# Reading an antibody interface, mutation by mutation

The target is an HTH cro/C1-type domain-containing protein from Mycobacteriaceae, possibly one domain of it: MGIDLFPGITKPTSRDRLGIELADEQLGMIFGMRRVRQECGLSISEVAEAMKVDPAQVSRLESGATNPTMATLRRYAKAVGAVFRVQVRHWQDEQTRMVKRSVEAWESRDEAPSSAEVVSPEFHLKQISAPR

The starting binder is an antibody Fv: VH: EVQLVESGGGVVQPGRSLRLSCAASEFTGLVIEEHWVRQAPGKGLEWVALIDIILNSKYYADSVKGRFTISRDNSKNTLYLQMNSLRAEDTAVYYCARLLYDYAQPGLTTEVWGQGTTVTVSS VL: EIVMTQSPAFMSATPGDKVNISCKASQDVSFNVNWYQQKPGEAAIFIIQEASKLLPGISPRFSGSGYGTDFTLTINNIESEDAAYYFCLQRDRIPSTFGGGTKVEIK

Predicted complex (target, then binder):
Amino acid sequence: MGIDLFPGITKPTSRDRLGIELADEQLGMIFGMRRVRQECGLSISEVAEAMKVDPAQVSRLESGATNPTMATLRRYAKAVGAVFRVQVRHWQDEQTRMVKRSVEAWESRDEAPSSAEVVSPEFHLKQISAPR
Amino acid sequence: EVQLVESGGGVVQPGRSLRLSCAASEFTGLVIEEHWVRQAPGKGLEWVALIDIILNSKYYADSVKGRFTISRDNSKNTLYLQMNSLRAEDTAVYYCARLLYDYAQPGLTTEVWGQGTTVTVSS
Amino acid sequence: EIVMTQSPAFMSATPGDKVNISCKASQDVSFNVNWYQQKPGEAAIFIIQEASKLLPGISPRFSGSGYGTDFTLTINNIESEDAAYYFCLQRDRIPSTFGGGTKVEIK
Repeated sequence: MGIDLFPGITKPTSRDRLGIELADEQLGMIFGMRRVRQECGLSISEVAEAMKVDPAQVSRLESGATNPTMATLRRYAKAVGAVFRVQVRHWQDEQTRMVKRSVEAWESRDEAPSSAEVVSPEFHLKQISAPR
Repeated sequence: EVQLVESGGGVVQPGRSLRLSCAASEFTGLVIEEHWVRQAPGKGLEWVALIDIILNSKYYADSVKGRFTISRDNSKNTLYLQMNSLRAEDTAVYYCARLLYDYAQPGLTTEVWGQGTTVTVSS
Repeated sequence: EIVMTQSPAFMSATPGDKVNISCKASQDVSFNVNWYQQKPGEAAIFIIQEASKLLPGISPRFSGSGYGTDFTLTINNIESEDAAYYFCLQRDRIPSTFGGGTKVEIK
């Protein structure tokens, strides 16, 4: 089964890719909250009762088949006892942050094997100035 | 098309350990969860362990809790099952499976299973 | 843990028959029952999602129904290639649990 992530688009831009990432985040919120319901042992019927809706509406929400309002998402989150937190950044700032984290992880990994001493009396913090 | 290939099965004595691997040929779409299912000879299917990709949380069947550990190496797109303190009743074909959301058909998912790897625990 | 009771355990059918396989859950699982087909020597194939949603590429001879605790997989106009082990899975609660399976043979 092939999934066309960019229907009708032959050369997706960085902004087109952002759209997919946002869709993934939206579905991830729904599926994550469903997992919380399952962990708590709550049935769809119990959640539907708390939300005062039909169980079929809860089922469709949980499947990703609907495009719920934020009000609906908040009501669902409350009913299952889920908490979500939102951070919003400019796409370019987010890409810069991800690159910095990858460089820092790489530099930490390289620094660990550079010491020839098994027992080093020098406990200096690794300085992030250039990759090894 | 995603293909899952399990490896690491074999014949071992009780009390020993094995690590199963499940490599995915490519990574597409929104992966919701990955899990291990086993099938003992002549028996039905038993869910073993699950890793939720969204919450990064792990769940185990009671029969394996404390002995098996599910994990993932994102850089290798590979799922693992570390099986410690193996028992005769762990003898089975072990399948990995991956659940993907289908954006082309809202509300549907695709579940892909590997071909399985055989674990035999005997003296 | 939710117990899934599947019946019959074994059946024999003639080509063209309509076959029903039952799956009963010990607790309400809403629509969250999946169906799988496993042919001898092969990995299982996902055929029905959430009681009744037929997966792409699966013959429309397959259908599913049910809600709550009672679920049915139906195979219309059964064919020889449908000989397989069929099983249900509830995915509403953790741990997910399988039915015992139904082995279908075609004469």

Numbering runs sequentially along each chain rather than following an antibody scheme. All structures and effects on binding described here come from computational prediction, not from experiments.

The site is mostly helical. On the target, Leu27 and Phe31 form a hydrophobic patch near Asp24, followed by a charged stretch containing Arg34, Arg35, Arg37 and Glu39. The heavy chain covers the patch, Arg35 and Glu39, while the light chain meets target Arg37, Gln38, Gly41 to Ser45, and Ser59.

## Trial 1

Heavy-chain Tyr59→Ala removes a ring touching target Arg35 and Glu39, and heavy-chain Tyr101→Arg removes one touching Leu27, Phe31 and Gly64. Light-chain Asp92→His and Arg93→Ser replace, respectively, a salt-bridge partner and a like charge beside target Arg37.

The modelled interface deteriorates sharply, and the starting design remains the running best. No reliable pose emerges. Losing aromatic packing and a salt bridge together is a plausible cause.

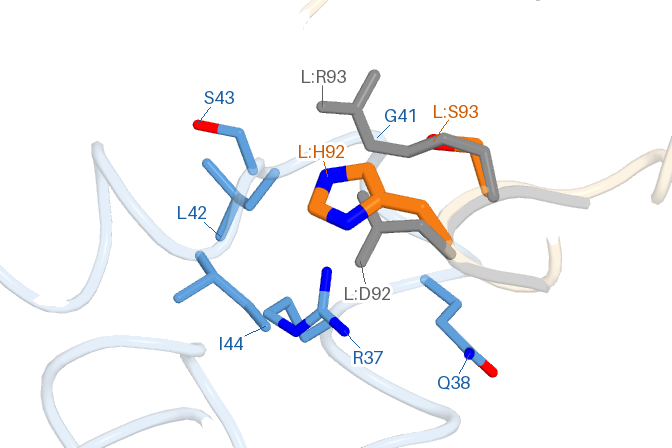
Light-chain Asp92→His and Arg93→Ser are overlaid on the earlier pose near target Arg37 and Ser43, with old side chains gray, new ones orange and target residues blue. Throughout, dashed lines are the polar contacts of just the one model drawn; some don't hold up in repeat predictions, and the text doesn't count them.

## Trial 2

Heavy-chain Tyr101→Lys replaces the ring that rests on target Leu27 and Phe31 and hydrogen-bonds to the Gly64 backbone. Light-chain Arg93→Thr shortens a residue lying against target Gly41 and Ser43.

This is a far poorer predicted binder, with no dependable placement. Lysine's charge probably suits the hydrophobic patch badly, although the threonine may share the blame.

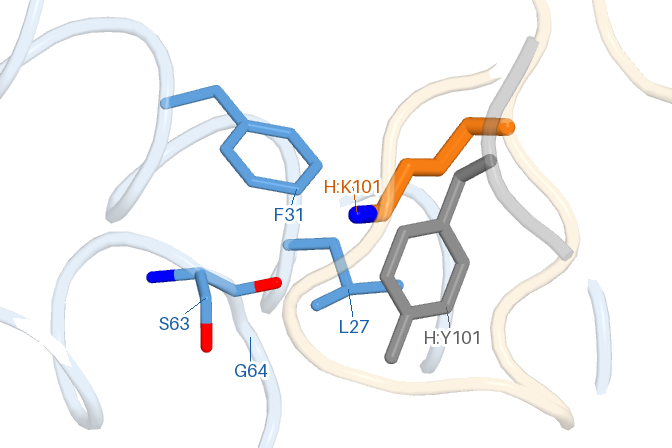
Heavy-chain Tyr101→Lys is overlaid on the earlier pose beside target Leu27, Phe31 and Gly64.

## Trial 3

Heavy-chain Asp52→Glu lengthens an acid paired with target Arg35, and heavy-chain Ile54→Gly removes a side chain covering target Gly28. Light-chain Ile94→Leu reshapes a contact with target Gln38.

The modelled interface deteriorates. The glutamate keeps the salt bridge and the leucine moves to target Glu39, but the glycine makes no lasting contact. In the shifted pose, heavy-chain Leu30 also leaves target Phe31, so reduced hydrophobic packing may explain the result.

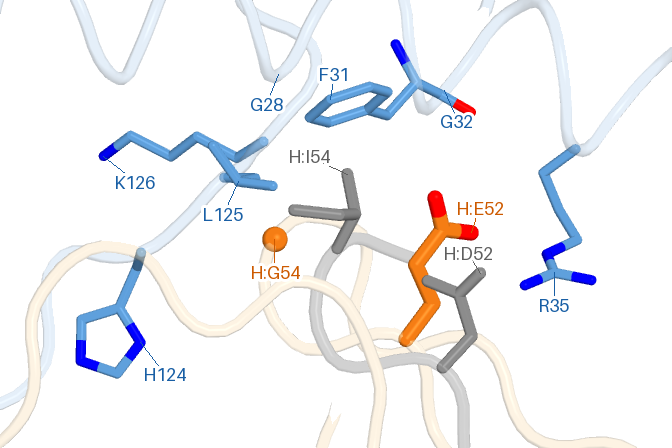
Heavy-chain Asp52→Glu and Ile54→Gly appear with target Gly28, Phe31 and Arg35.

## Trial 4

Heavy-chain Ser57→Arg enlarges a residue that only grazes target Glu39. Heavy-chain Tyr103→Arg replaces a ring touching target Ala23 and Leu27 and hydrogen-bonding to Asp24. Light-chain Phe31→Asp replaces another ring, against target Ala56 and Ser59.

The variant is a better predicted binder and becomes the running best, carrying all three mutations forward. As the pose shifts, heavy-chain Arg57 and Arg103 form salt bridges with target Glu39 and Asp24, respectively, and light-chain Asp31 hydrogen-bonds to target Ser59. Better matching of charged and polar partners likely helps, though no single mutation can take the credit.

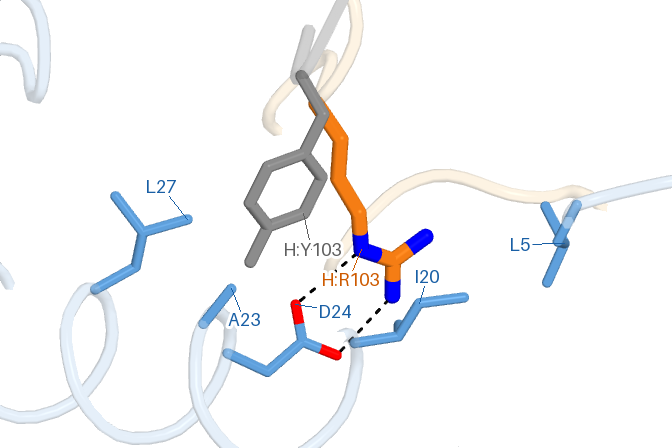
Heavy-chain Tyr103→Arg is shown near target Ile20, Asp24 and Leu27.

## Trial 5

Heavy-chain Arg57→Leu replaces the new partner of target Glu39. With it come heavy-chain Lys58→Met, at a position without stable contact, and Pro106→Gln, at the edge of target Gly64 and Ala65. Light-chain Ile94→Trp enlarges a residue against target Arg35 and Gln38.

The result is a poorer predicted binder. The glutamine and tryptophan gain hydrogen bonds to the target backbone at Ala65 and Gln38, but the leucine disengages. The lost salt bridge may outweigh those gains.

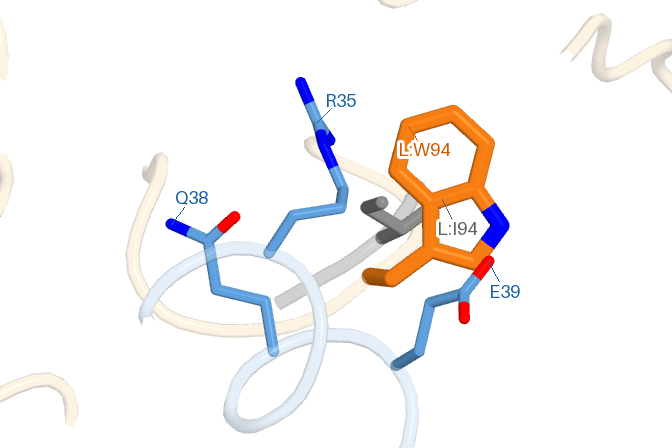
Light-chain Ile94→Trp sits beside target Arg35, Gln38 and Glu39.

## Trial 6

Heavy-chain Ile53→Tyr changes a residue with no persistent target contact. Light-chain Asn32→Gln extends one that just reaches target Arg37 and Ile44.

The modelled interface fares about the same, so the running best stands. The glutamine hydrogen-bonds to target Arg34 and rests against Ile44, while the tyrosine stays unengaged. The shifted pose adds contacts elsewhere too, so the contacts do not explain the lack of improvement.

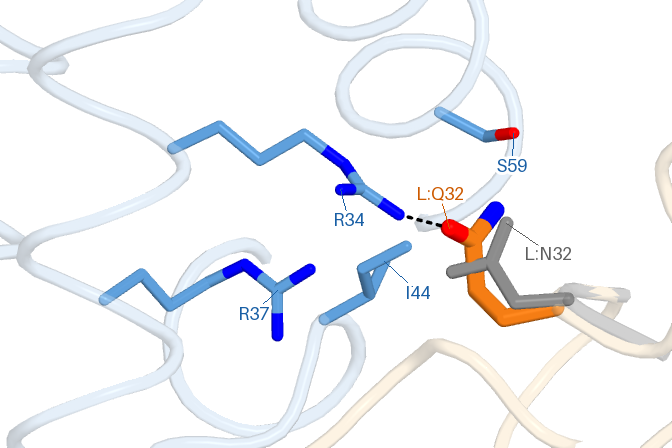
Light-chain Asn32→Gln is drawn with target Arg34, Arg37 and Ile44.

## Trial 7

Heavy-chain Leu30→Glu alters a contact with target Leu27 and Phe31, and heavy-chain Tyr59→Arg one with target Arg35 and Glu39. Light-chain Asp92→Pro replaces the acid paired with target Arg37.

A much poorer predicted binder results, and its pose is uncertain. Possible causes include a charge against the hydrophobic patch, repulsion from target Arg35, and a proline that removes a salt bridge while constraining its loop.

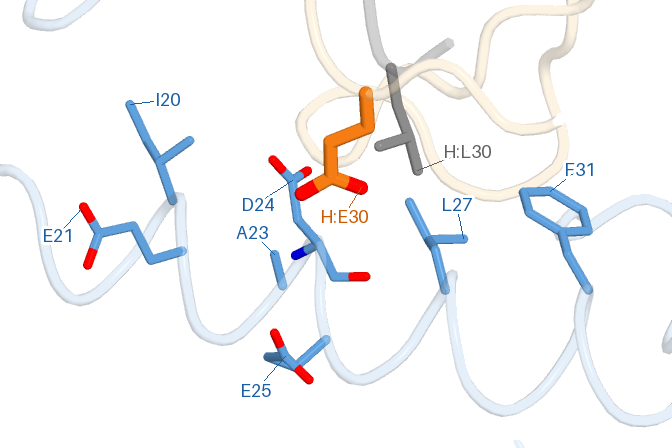
Heavy-chain Leu30→Glu is overlaid on the earlier pose near target Asp24, Leu27 and Phe31.

## Trial 8

Heavy-chain Leu55→Tyr enlarges a residue against target Gly32, Arg35 and Phe123, while heavy-chain Tyr101→Arg again changes the ring on the hydrophobic patch. Light-chain Asp92→Phe and Arg93→Asn neutralize the pair near target Arg37 and Ser43.

The modelled interface deteriorates greatly, leaving no trustworthy pose. The overlap with trial 1 suggests that heavy-chain Tyr101, the light-chain pair, or both are important.

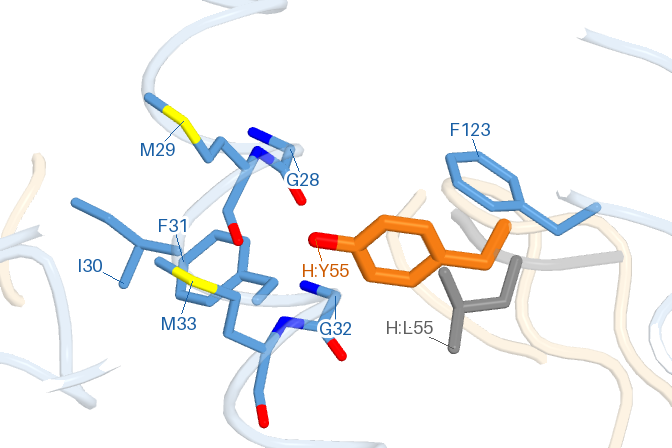
Heavy-chain Leu55→Tyr is overlaid on the earlier pose near target Gly28, Gly32 and Phe123.

## Trial 9

Two light-chain mutations return together: Asn32→Gln, on the fringe of target Arg37 and Ile44, and Ile94→Leu, against target Arg35 and Gln38.

The modelled interface improves, and both join the running best. The glutamine meets target Ile44, and the leucine spans Gln38 and Glu39. The pose shifts, adding hydrogen bonds from light-chain Ser30 to target Ser45 and from the light-chain Asp92 backbone to target Arg37. The light chain may simply sit more snugly. Neither mutation brought a gain in its earlier combination, so context appears to matter.

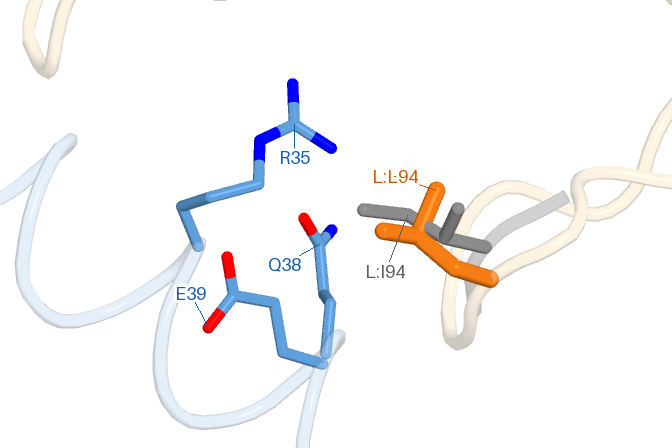
Light-chain Ile94→Leu appears with target Arg35, Gln38 and Glu39.

## Trial 10

Heavy-chain Asp52→Leu swaps an acid bridging to target Arg35 for a similarly shaped hydrophobe. Heavy-chain Gly107→His adds a side chain where the loop skims target Ser63 to Ala65.

This variant is a far poorer predicted binder. The leucine touches target Arg35 without balancing its charge, the histidine hardly reaches Ala65, and heavy-chain Leu30 and Leu55 lose packing as the pose moves. Either the missing charge or the loss of glycine's flexibility could be responsible.

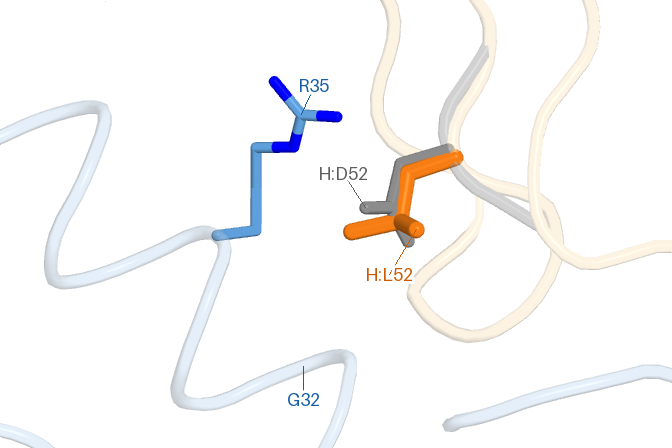
Heavy-chain Asp52→Leu is shown near target Gly32 and Arg35, with the old binder overlaid on the new pose.

## Trial 11

Heavy-chain Ile54→Met changes the contact with target Gly28, and heavy-chain Tyr101→Asn those with Leu27, Phe31 and Gly64. Light-chain Asp31→Asn and Asp92→Ile neutralize the partners of target Ser59 and Arg37.

The modelled interface deteriorates severely. The methionine gains packing and the hydrogen bond to target Ser59 survives. However, heavy-chain Asn101 keeps only target Phe31, and light-chain Ile92 holds target Arg37 through its backbone alone. The lost ring and salt bridge are the likeliest costs.

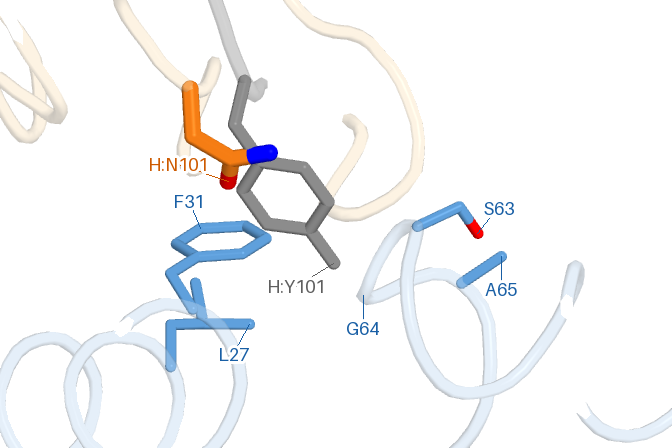
Heavy-chain Tyr101→Asn is drawn beside target Leu27, Phe31 and Gly64.

## Trial 12

Light-chain Ser30→Tyr enlarges a residue contacting target Ile44 and Ser45. Light-chain Asp92→Val replaces the residue holding target Arg37 by both side chain and backbone.

The pair makes a much poorer predicted binder. The tyrosine adds contacts with target Ser45, but the valine loses both bonds to Arg37, and light-chain Asp28 loses its hydrogen bond in the shifted pose. This strengthens the case for light-chain Asp92 without isolating it.

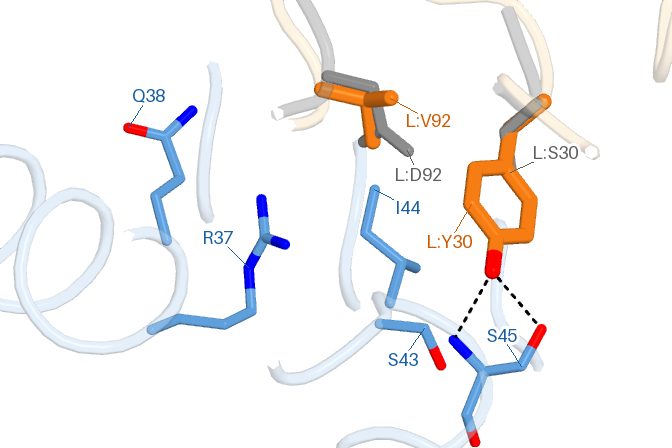
Light-chain Ser30→Tyr and Asp92→Val appear near target Arg37, Ile44 and Ser45, with the old binder overlaid on the new pose.

## Trial 13

Heavy-chain Leu50→Asn changes a residue now only brushing target Arg35. Heavy-chain Ile53→Tyr and Leu99→Glu alter positions without stable contacts, and light-chain Glu50→Asp shortens an acid skirting target Ser59 and Ser63.

The modelled interface improves, and all four enter the running best. The asparagine hydrogen-bonds to target Arg35, while the other three make little or no contact. In the shifted pose, the heavy-chain Arg57 backbone also bonds to target Arg35, although heavy-chain Tyr59 loses its hydrogen bond to target Glu39. A more polar setting for Arg35 is a plausible benefit, but the gain belongs to the whole set.

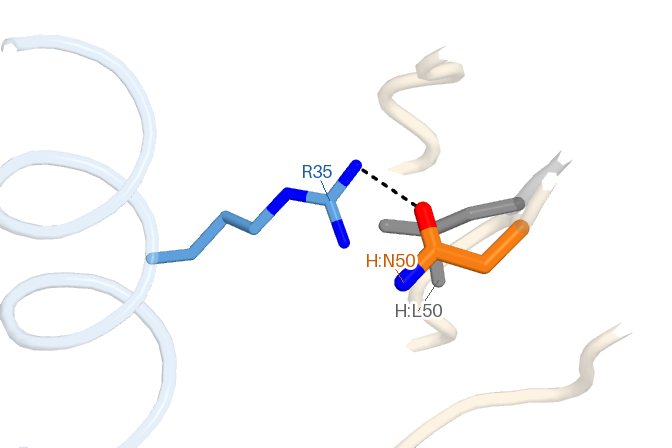
Heavy-chain Leu50→Asn is shown beside target Arg35, with the old binder overlaid on the new pose.

## Trial 14

Heavy-chain Arg103→Gln neutralizes the partner of target Asp24. Light-chain Ser30→Tyr returns beside target Ile44 and Ser45, and light-chain Arg93→Glu reverses a charge lying along target Gly41 to Ser43.

The outcome is a far poorer predicted binder that cannot be placed with confidence. The lost salt bridge may contribute, as may a disturbed fit along the target loop.

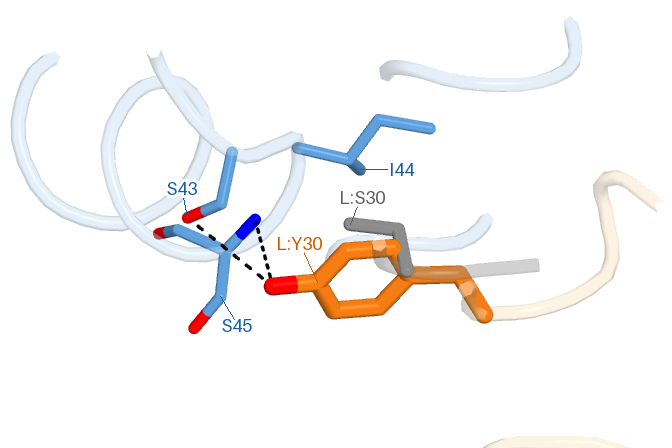
Light-chain Ser30→Tyr appears with target Ser43, Ile44 and Ser45.

## Trial 15

Heavy-chain Leu30→Asn and Tyr101→Asn replace residues covering target Leu27 and Phe31. Heavy-chain Ile54→Pro changes a contact with target Gly28 and Gly32, and heavy-chain Arg103→Glu reverses the charge paired with target Asp24.

The modelled interface deteriorates steeply. The proline finds target Phe31 and Gly32, but neither asparagine covers Leu27, and the glutamate sits near Asp24. Lost packing and charge repulsion probably compound each other.

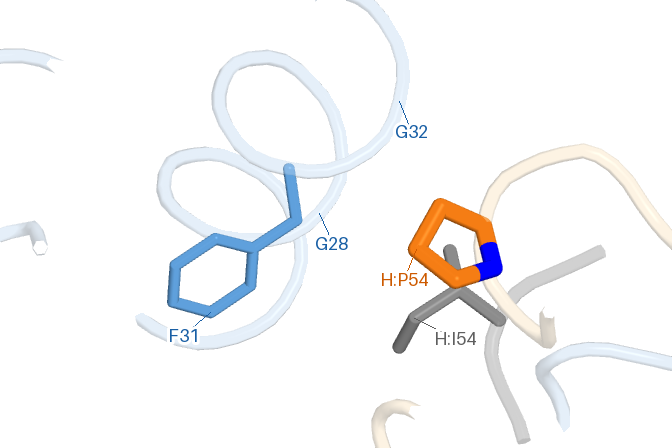
Heavy-chain Ile54→Pro is drawn with target Gly28, Phe31 and Gly32.

## Trial 16

Heavy-chain Leu30→Asn again changes the contact with target Leu27 and Phe31. Heavy-chain Pro106→Ile and Gly107→Val put branched side chains where the loop grazes target Gly64 and Ala65. Light-chain Asp28→Thr replaces a hydrogen-bond partner of target Ser45.

This is a much poorer predicted binder. None of the new residues engages firmly, and heavy-chain Tyr101 loses its bond to target Gly64. A new salt bridge between heavy-chain Glu99 and target Arg34 apparently cannot compensate.

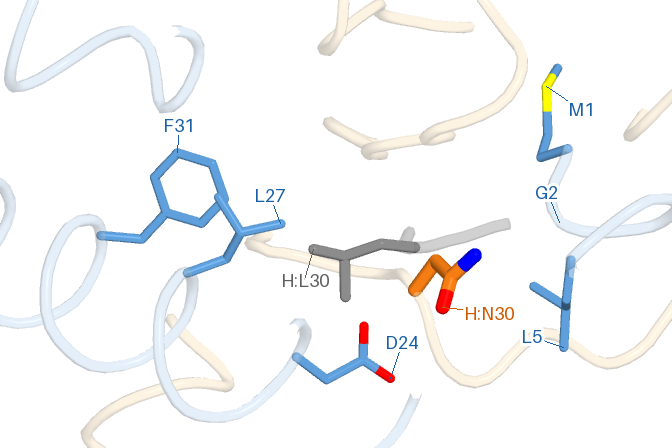
Heavy-chain Leu30→Asn is shown near target Asp24, Leu27 and Phe31.

## The resulting design and what the target wants

The overall best comes from trial 13 and is a far better predicted binder than the start, with a confidently modelled interface. It carries heavy-chain Leu50→Asn, Ile53→Tyr, Ser57→Arg, Leu99→Glu and Tyr103→Arg, plus light-chain Phe31→Asp, Asn32→Gln, Glu50→Asp and Ile94→Leu.

Its sequence is: VH: EVQLVESGGGVVQPGRSLRLSCAASEFTGLVIEEHWVRQAPGKGLEWVANIDYILNRKYYADSVKGRFTISRDNSKNTLYLQMNSLRAEDTAVYYCARELYDRAQPGLTTEVWGQGTTVTVSS VL: EIVMTQSPAFMSATPGDKVNISCKASQDVSDQVNWYQQKPGEAAIFIIQDASKLLPGISPRFSGSGYGTDFTLTINNIESEDAAYYFCLQRDRLPSTFGGGTKVEIK

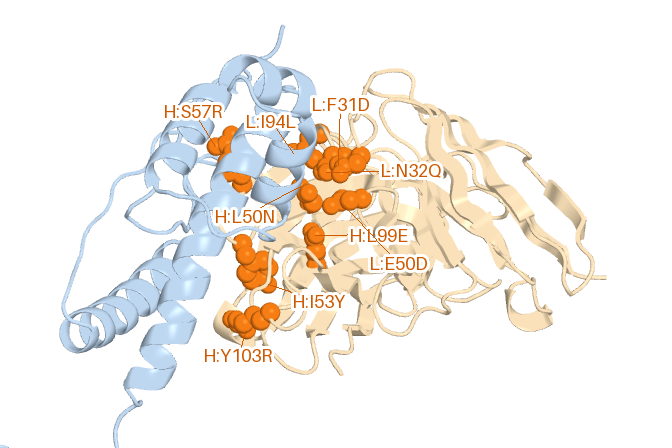
The whole final complex shows the target in pale blue, the binder in pale orange and side chains that differ from the start as orange spheres.

Because mutations always come in groups here, each positional preference is an inference. On the heavy chain, the predictions favor hydrophobic Leu30 and aromatic Tyr101 over target Leu27 and Phe31, with heavy-chain Ile54 and Leu55 covering the neighboring target glycines. They favor acidic and polar heavy-chain Glu33, Asn50 and Asp52 around target Arg35, although Asp52 finally shows only packing there. Heavy-chain Arg57 and Arg103 supply positive charges for target Glu39 and Asp24.

On the light chain, the predictions favor acidic Asp92 against target Arg37, long Arg93 along target Gly41 to Ser43, and aliphatic Leu94 beside target Gln38. Small polar light-chain residues at 28, 30 and 31 provide hydrogen bonds to target Ser45 and Ser59.

The predictions disfavor charged or small polar residues on the hydrophobic patch, removing the partners of the target's charged residues, and, more tentatively, bulk at heavy-chain Gly107 or light-chain Ser30.